# Nanobody variants against a ribosome hibernation promoting factor

The target is the ribosome hibernation promoting factor of Candidatus Accumulibacter.

Target sequence: MQIFIQTQGFDLSPGLREHVERRIHFALDRASESVRKVSVRLSDVNGPRGGEDKRCRIQLGLPGAADVLIDATELDLYVAIDRAADRAGRTLARQLARQREYRHERPHGADTHAATLGDAAA

Starting nanobody, numbered sequentially along the chain: EVQLVESGGGLVQPGGSLTLSCAASGFTFSSYMMAWYRQAPGKKRELVAGIFRGGYTFYMDSVKGRFTISRDNAKNSVYLQMNSLRAEDTAVYYCARLGPETKSFDEVDHWGQGTLVTVSS

Backbone model:
């Protein structure tokens, strides 16, 4: 599982990088073998004037499945990261449970399970 | 029963090195995040380093570049390589297992008994 972090409108400090990596690992470590790539984008959607729109976007690349996309916007960037990471972990767990249920039903060649449901669980 | 047994502590000179070991038993070792903590006299017990099931490591700033945490799942063991030791590293060092659902290193569910490291001239 590789983690890529990009920022827009501010620098990626070592402390911020470490916080993102730690939160991602706590959220995804149980299922890390199921995640190929984690892309994290951090931004301030209102620009340098500030505001309540610190955004964290997380994209999980899954082998053989549609990507998981998570978006959280908060007043505090660290809160946005924490909430996005927690949502990513829950959404990944649901996706994997759905895949187990599909296999458990003894599928006969249907290939219809790759769609992203657009579910951004809180 | 869960057991964590630390070894490798002792007296060492400033600038010296030690390797701490923690032998784990009574649980599926490879399924748990592990950590080292330390407690100096009169201080709160503090995180030193952690290691995730997948091998990702985390260090407190005061030990980065000097200490290395590692694990060997075949031997049910976690290690702390301590280099460039300083007097401020003097403490009792504890092996810790984190809870299976933890979201922080503050959620230790089992502690070892500790091993003393003294860094002194």

Every structure and outcome here reflects how a prediction model sees the interface, and none comes from a laboratory measurement.

## T102→A

The binder's T102, in CDR3, rests against target F26. Shortening it to alanine is predicted to be advantageous, and this variant becomes the template. A102 only grazes F26, so the contacts do not explain the gain.

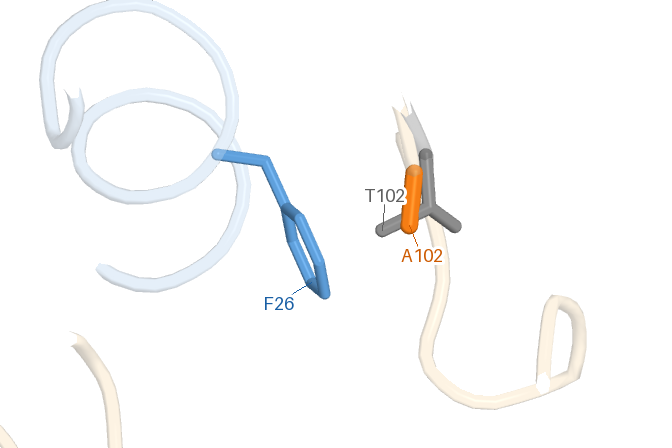
T102→A beside target F26, with the old side chain gray, the new one orange and the target blue. The close-ups each come from a single predicted structure, whose polar contacts are dashed; the discussion ignores those that don't recur across predictions.

## F58→Y

This edit adds a hydroxyl to CDR2 residue F58, which lies against target E18 and R22. It is predicted to be tolerated, without gain, and the template stands. Y58 packs against R22 alone, and binder Y56 loses its hydrogen bond to target E21, apparently at little cost.

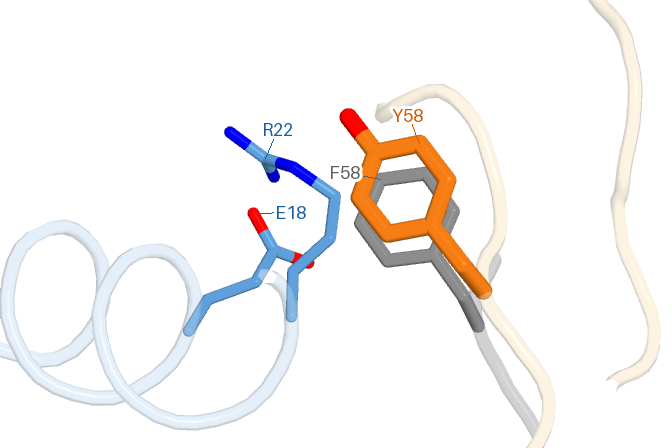
F58→Y with target E18 and R22.

## F52→G and K103→E

In the template, F52 of CDR2 covers target H25, F26 and D29, while K103 of CDR3 brushes target R23, F26 and D86. The double edit is a large predicted loss, and the binder cannot be placed reliably. Removing the ring and bringing a negative charge near D86 could both contribute.

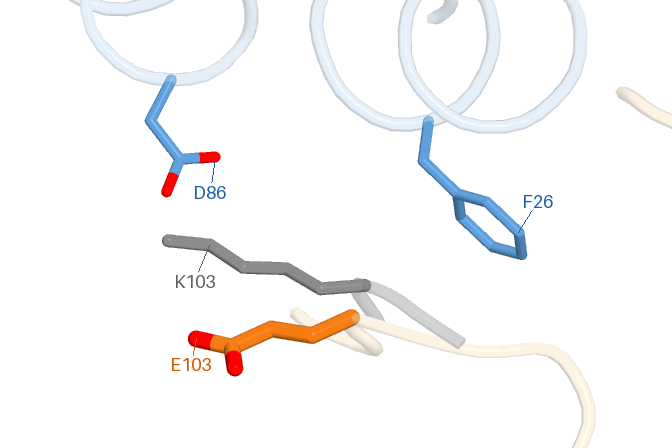
K103→E, overlaid on the template's pose, with target F26 and D86.

## F52→N and K103→V

Here a small amide replaces the ring over target H25, F26 and D29, and valine replaces the lysine near target D86. The calculation strongly disfavors this variant and settles on no dependable binding geometry. Valine adds no negative charge, which makes the missing ring a plausible shared cause, although both variants also lack the lysine.

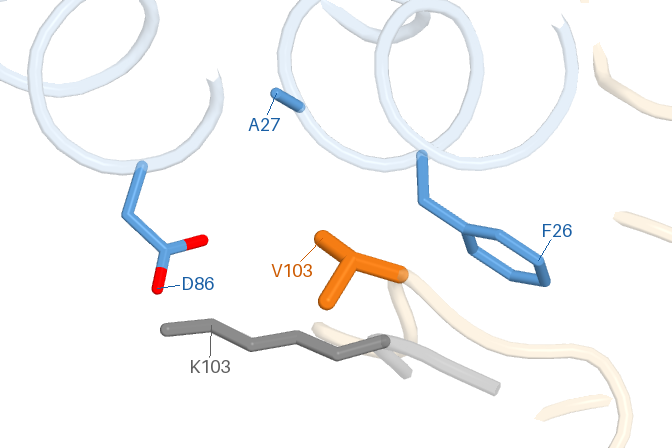
K103→V, overlaid on the template's pose, with target F26, A27 and D86.

## R53→S and S104→I

R53 of CDR2 forms a salt bridge and a backbone hydrogen bond with target D29 and lies against target R30. S104 of CDR3 skims target F26. With both replaced, the nanobody is predicted to bind far worse, and its position becomes uncertain. Serine cannot pair charges with D29, a possible cause that this variant does not separate from the added bulk at 104.

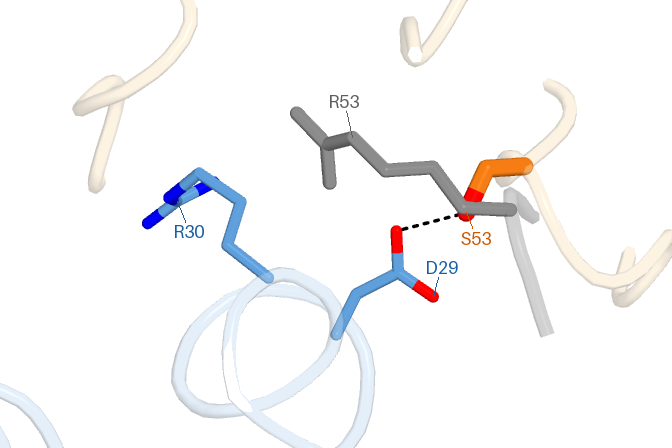
R53→S with target D29 and R30.

## F52→N and D109→A

The ring covering target H25, F26 and D29 again becomes asparagine, now alongside an edit to CDR3 residue D109, which has no lasting target contact. The pair is predicted to be severely damaging and yields no trustworthy pose. Since binder K103 is intact, suspicion falls more firmly on the loss of F52, though D109 might support its own loop.

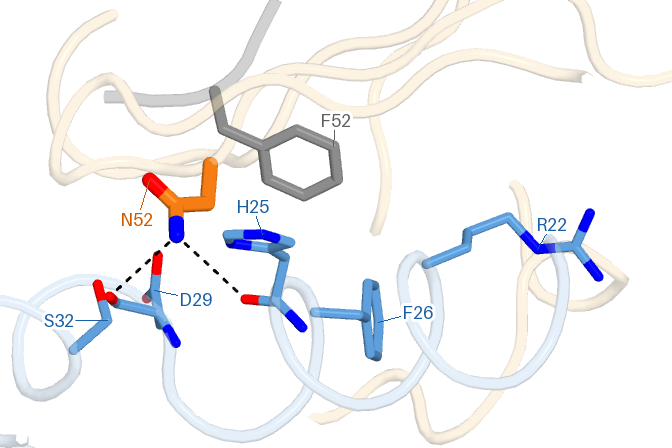
F52→N among target R22, H25, F26, D29 and S32.

## L98→K

L98 of CDR3 makes a hydrophobic contact with target F26. Lysine here gives a poorer predicted binder. K98 finds no steady partner, and binder R53 exchanges its salt bridge with target D29 for a hydrogen bond to that residue's backbone. A flexible, charged side chain probably fits against F26 less well than leucine.

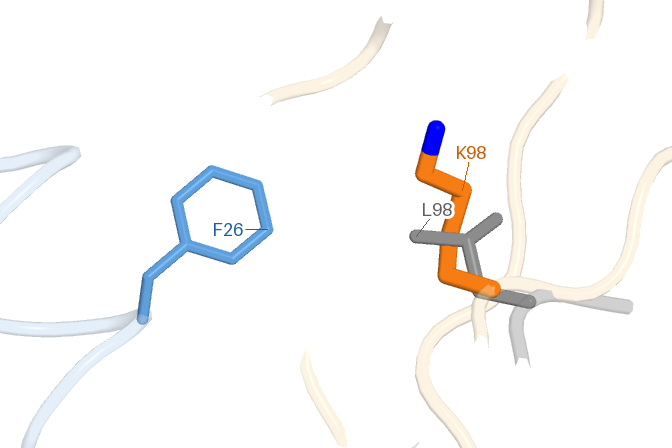
L98→K beside target F26.

## S104→I

This time the binder's S104, in light contact with target F26, changes alone. The result is a predicted loss. I104 only skims target R23 and F26, apparently adding bulk without useful packing. The loss is smaller than when R53→S accompanies it, suggesting that removing the arginine carries its own cost.

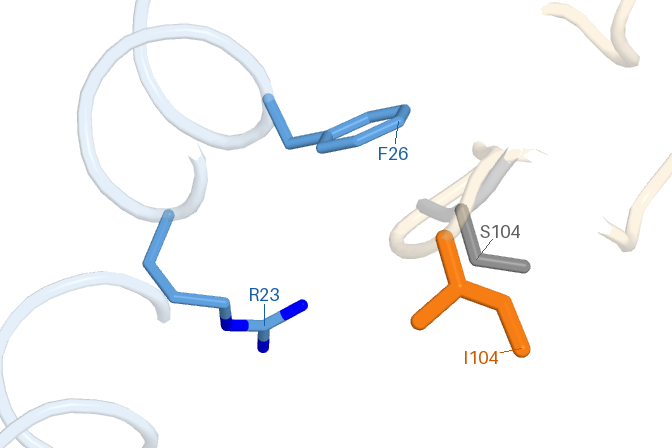
S104→I with target R23 and F26.

## G54→S and Y56→W

In CDR2, the backbone of G54 hydrogen-bonds to target D29, while Y56 hydrogen-bonds to target E21 and leans on target H25. Together the edits are favored by the calculation, and both enter the template.

S54 keeps the backbone bond and adds a side-chain hydrogen bond to D29. W56 spreads across target E21, R22 and H25, hydrogen-bonding to H25 instead of E21. A hydroxyl suits a carboxylate, and a broad indole can cover more of the helix, so either edit or both may account for the gain.

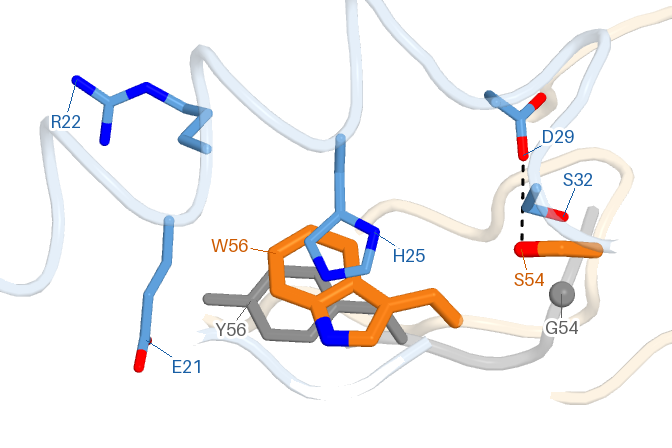
G54→S and Y56→W with target E21, R22, H25, D29 and S32.

## R53→K and L98→F

Both edits preserve chemical class: binder R53 pairs with target D29, and binder L98 sits against target F26. The variant is predicted to bind worse. K53 has backbone-mediated hydrogen bonds with target D29 and R30 but no salt bridge, F98 makes no stable contact, and binder W56 loses its bond to target H25. Shape seems to matter beyond charge or hydrophobicity, though neither edit is isolated.

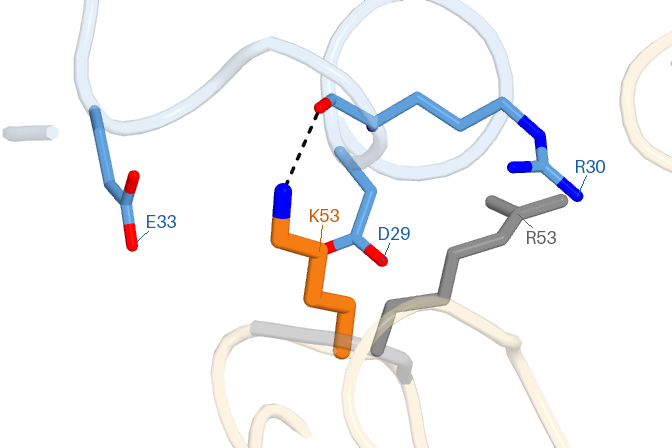
R53→K with target D29, R30 and E33.

## M33→I

M33 of CDR1 packs against target F26. Isoleucine brings a predicted gain and is carried into the template. I33 touches the same ring, so the partner is unchanged. Its branched, less flexible side chain may offer F26 a better-defined surface.

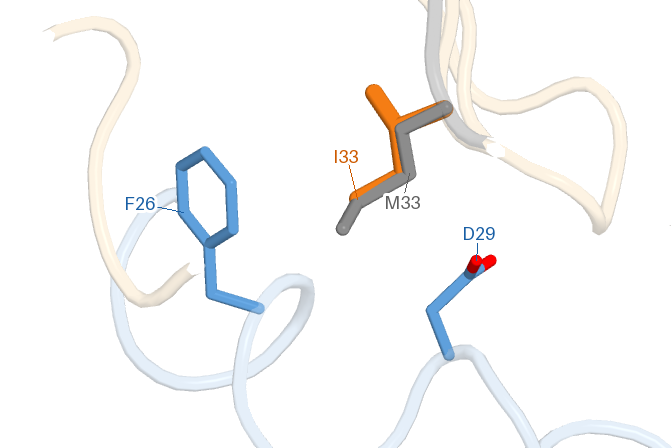
M33→I with target F26 and D29.

## F52→W

This edit enlarges the binder ring that covers target H25, F26 and D29. It is disfavored by the calculation. W52 retains those contacts and also reaches target R22, so lost packing is not the explanation. The indole may simply fit the site less comfortably than phenylalanine.

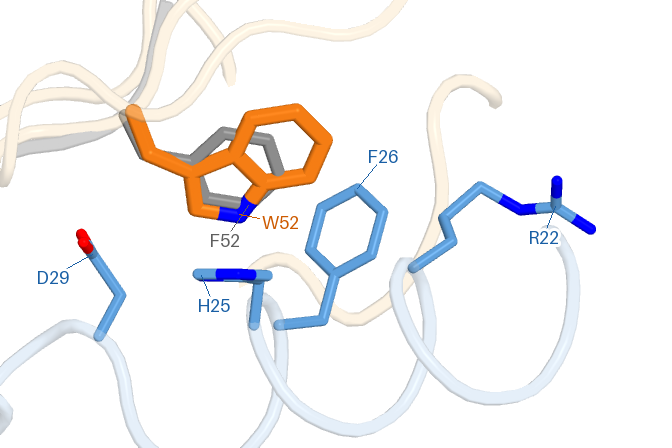
F52→W with target R22, H25, F26 and D29.

## W56→R and F58→E

Charges replace two CDR2 rings: W56, over target E21, R22 and H25, and F58, over target E18 and R22. The variant is a much poorer predicted binder.

Salt bridges do form, from R56 to E21 and from E58 to R22. However, the packing narrows, binder K64 loses its salt bridge to E18, and binder F105 leaves R22. Exposed charge pairs, which compete with water, probably cannot replace the broad coverage of the rings.

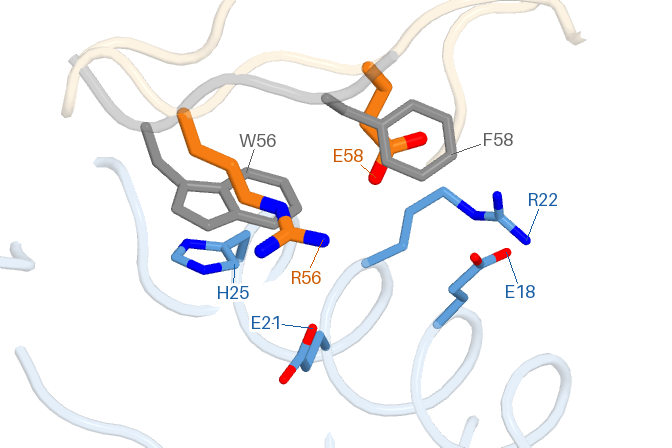
W56→R and F58→E with target E18, E21, R22 and H25.

## A102→S and K103→S

In the current template, A102 grazes target F26 and K103 forms a salt bridge with target D86. Serine at both positions is predicted to be damaging. S102 still grazes F26, while S103 makes only glancing contact with target R23 and F26. The missing salt bridge is a likely cause, though the hydroxyl at 102 may also count.

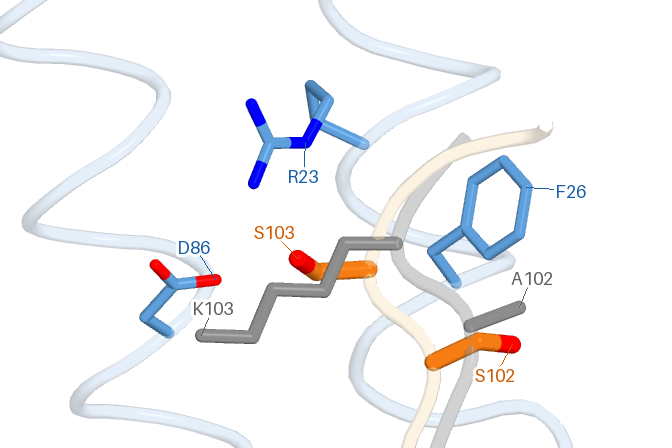
A102→S and K103→S with target R23, F26 and D86.

## P100→Q and S104→W

These CDR3 residues have only marginal contacts, P100 with target R30 and S104 with target F26. Changing both gives a predicted loss. Q100 stays at the fringe of R30, while W104 gains packing against target R23 and D82. Losing the rigid proline or accommodating the large ring may cost the loop more than that packing returns.

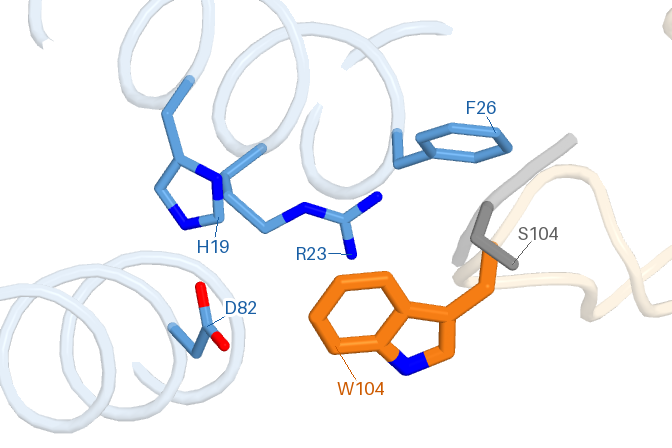
S104→W with target H19, R23, F26 and D82.

## P100→L

The binder's P100, just touching target R30, now changes alone. The leucine variant is predicted to bind worse. Its contact with R30 is equally faint, so the cause may lie in proline's restraint of the CDR3 backbone.

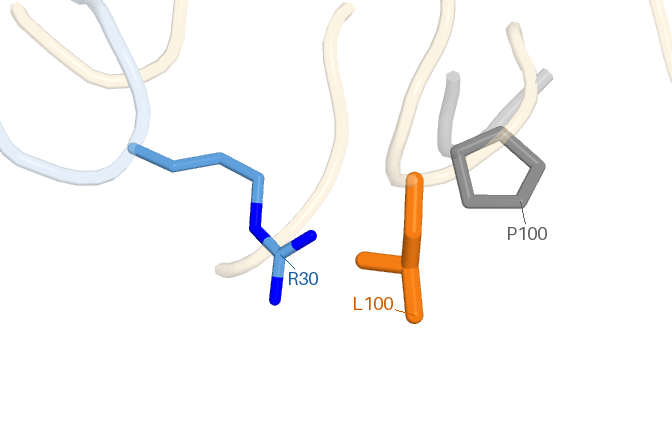
P100→L beside target R30.

## F105→S

F105 of CDR3 lies against target R22 and F26. Replacing it with serine produces a large predicted loss. S105 hardly reaches F26, and binder F58 gains contact with F26 while losing target E18. This suggests that the missing ring leaves a gap that rearrangement cannot adequately fill.

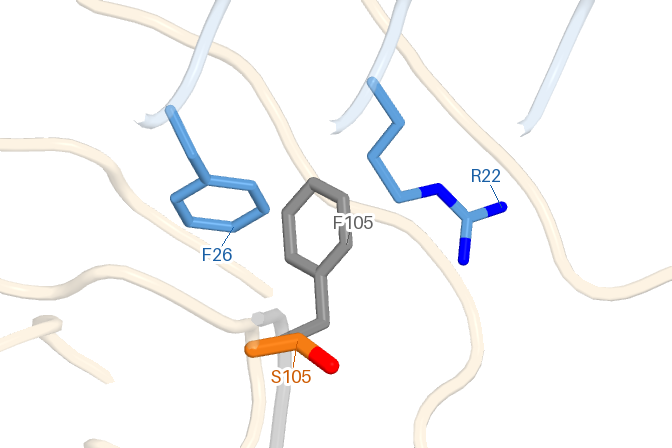
F105→S with target R22 and F26.

## M33→I, G54→S, Y56→W and T102→A combined

The best design of the series carries these four edits and is a far better predicted binder than the starting nanobody. Its interface is modelled with confidence.

Final sequence: EVQLVESGGGLVQPGGSLTLSCAASGFTFSSYIMAWYRQAPGKKRELVAGIFRSGWTFYMDSVKGRFTISRDNAKNSVYLQMNSLRAEDTAVYYCARLGPEAKSFDEVDHWGQGTLVTVSS

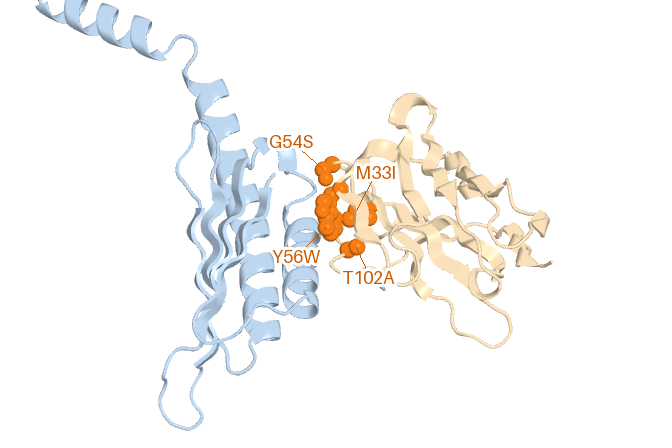
The final complex, with the target pale blue, the binder pale orange and the side chains that differ from the start as orange spheres.

## What the predictions favor

The predictions favor hydrophobic coverage of the target helix from E18 to F26. Binder I33, F52, L98 and F105 gather around target F26, with aliphatic side chains preferred at 33 and 98 and phenylalanine at 52 and 105. Aromatic rings at binder 56 and 58 extend the coverage, and 58 accepts either phenylalanine or tyrosine.

Around this patch, the favored design meets the target's acidic residues with positive charges or hydrogen-bond donors: binder R53 and S54 at D29, K103 at D86, and framework K64 at E18. The support for S54 and W56 applies to them as a pair. CDR3 fares best with proline at 100, alanine at 102 and a small residue at 104.

The calculations argue against shrinking the rings at binder 52 and 105, enlarging 52 or 104, and trading packing side chains for charged ones, even where new salt bridges can form.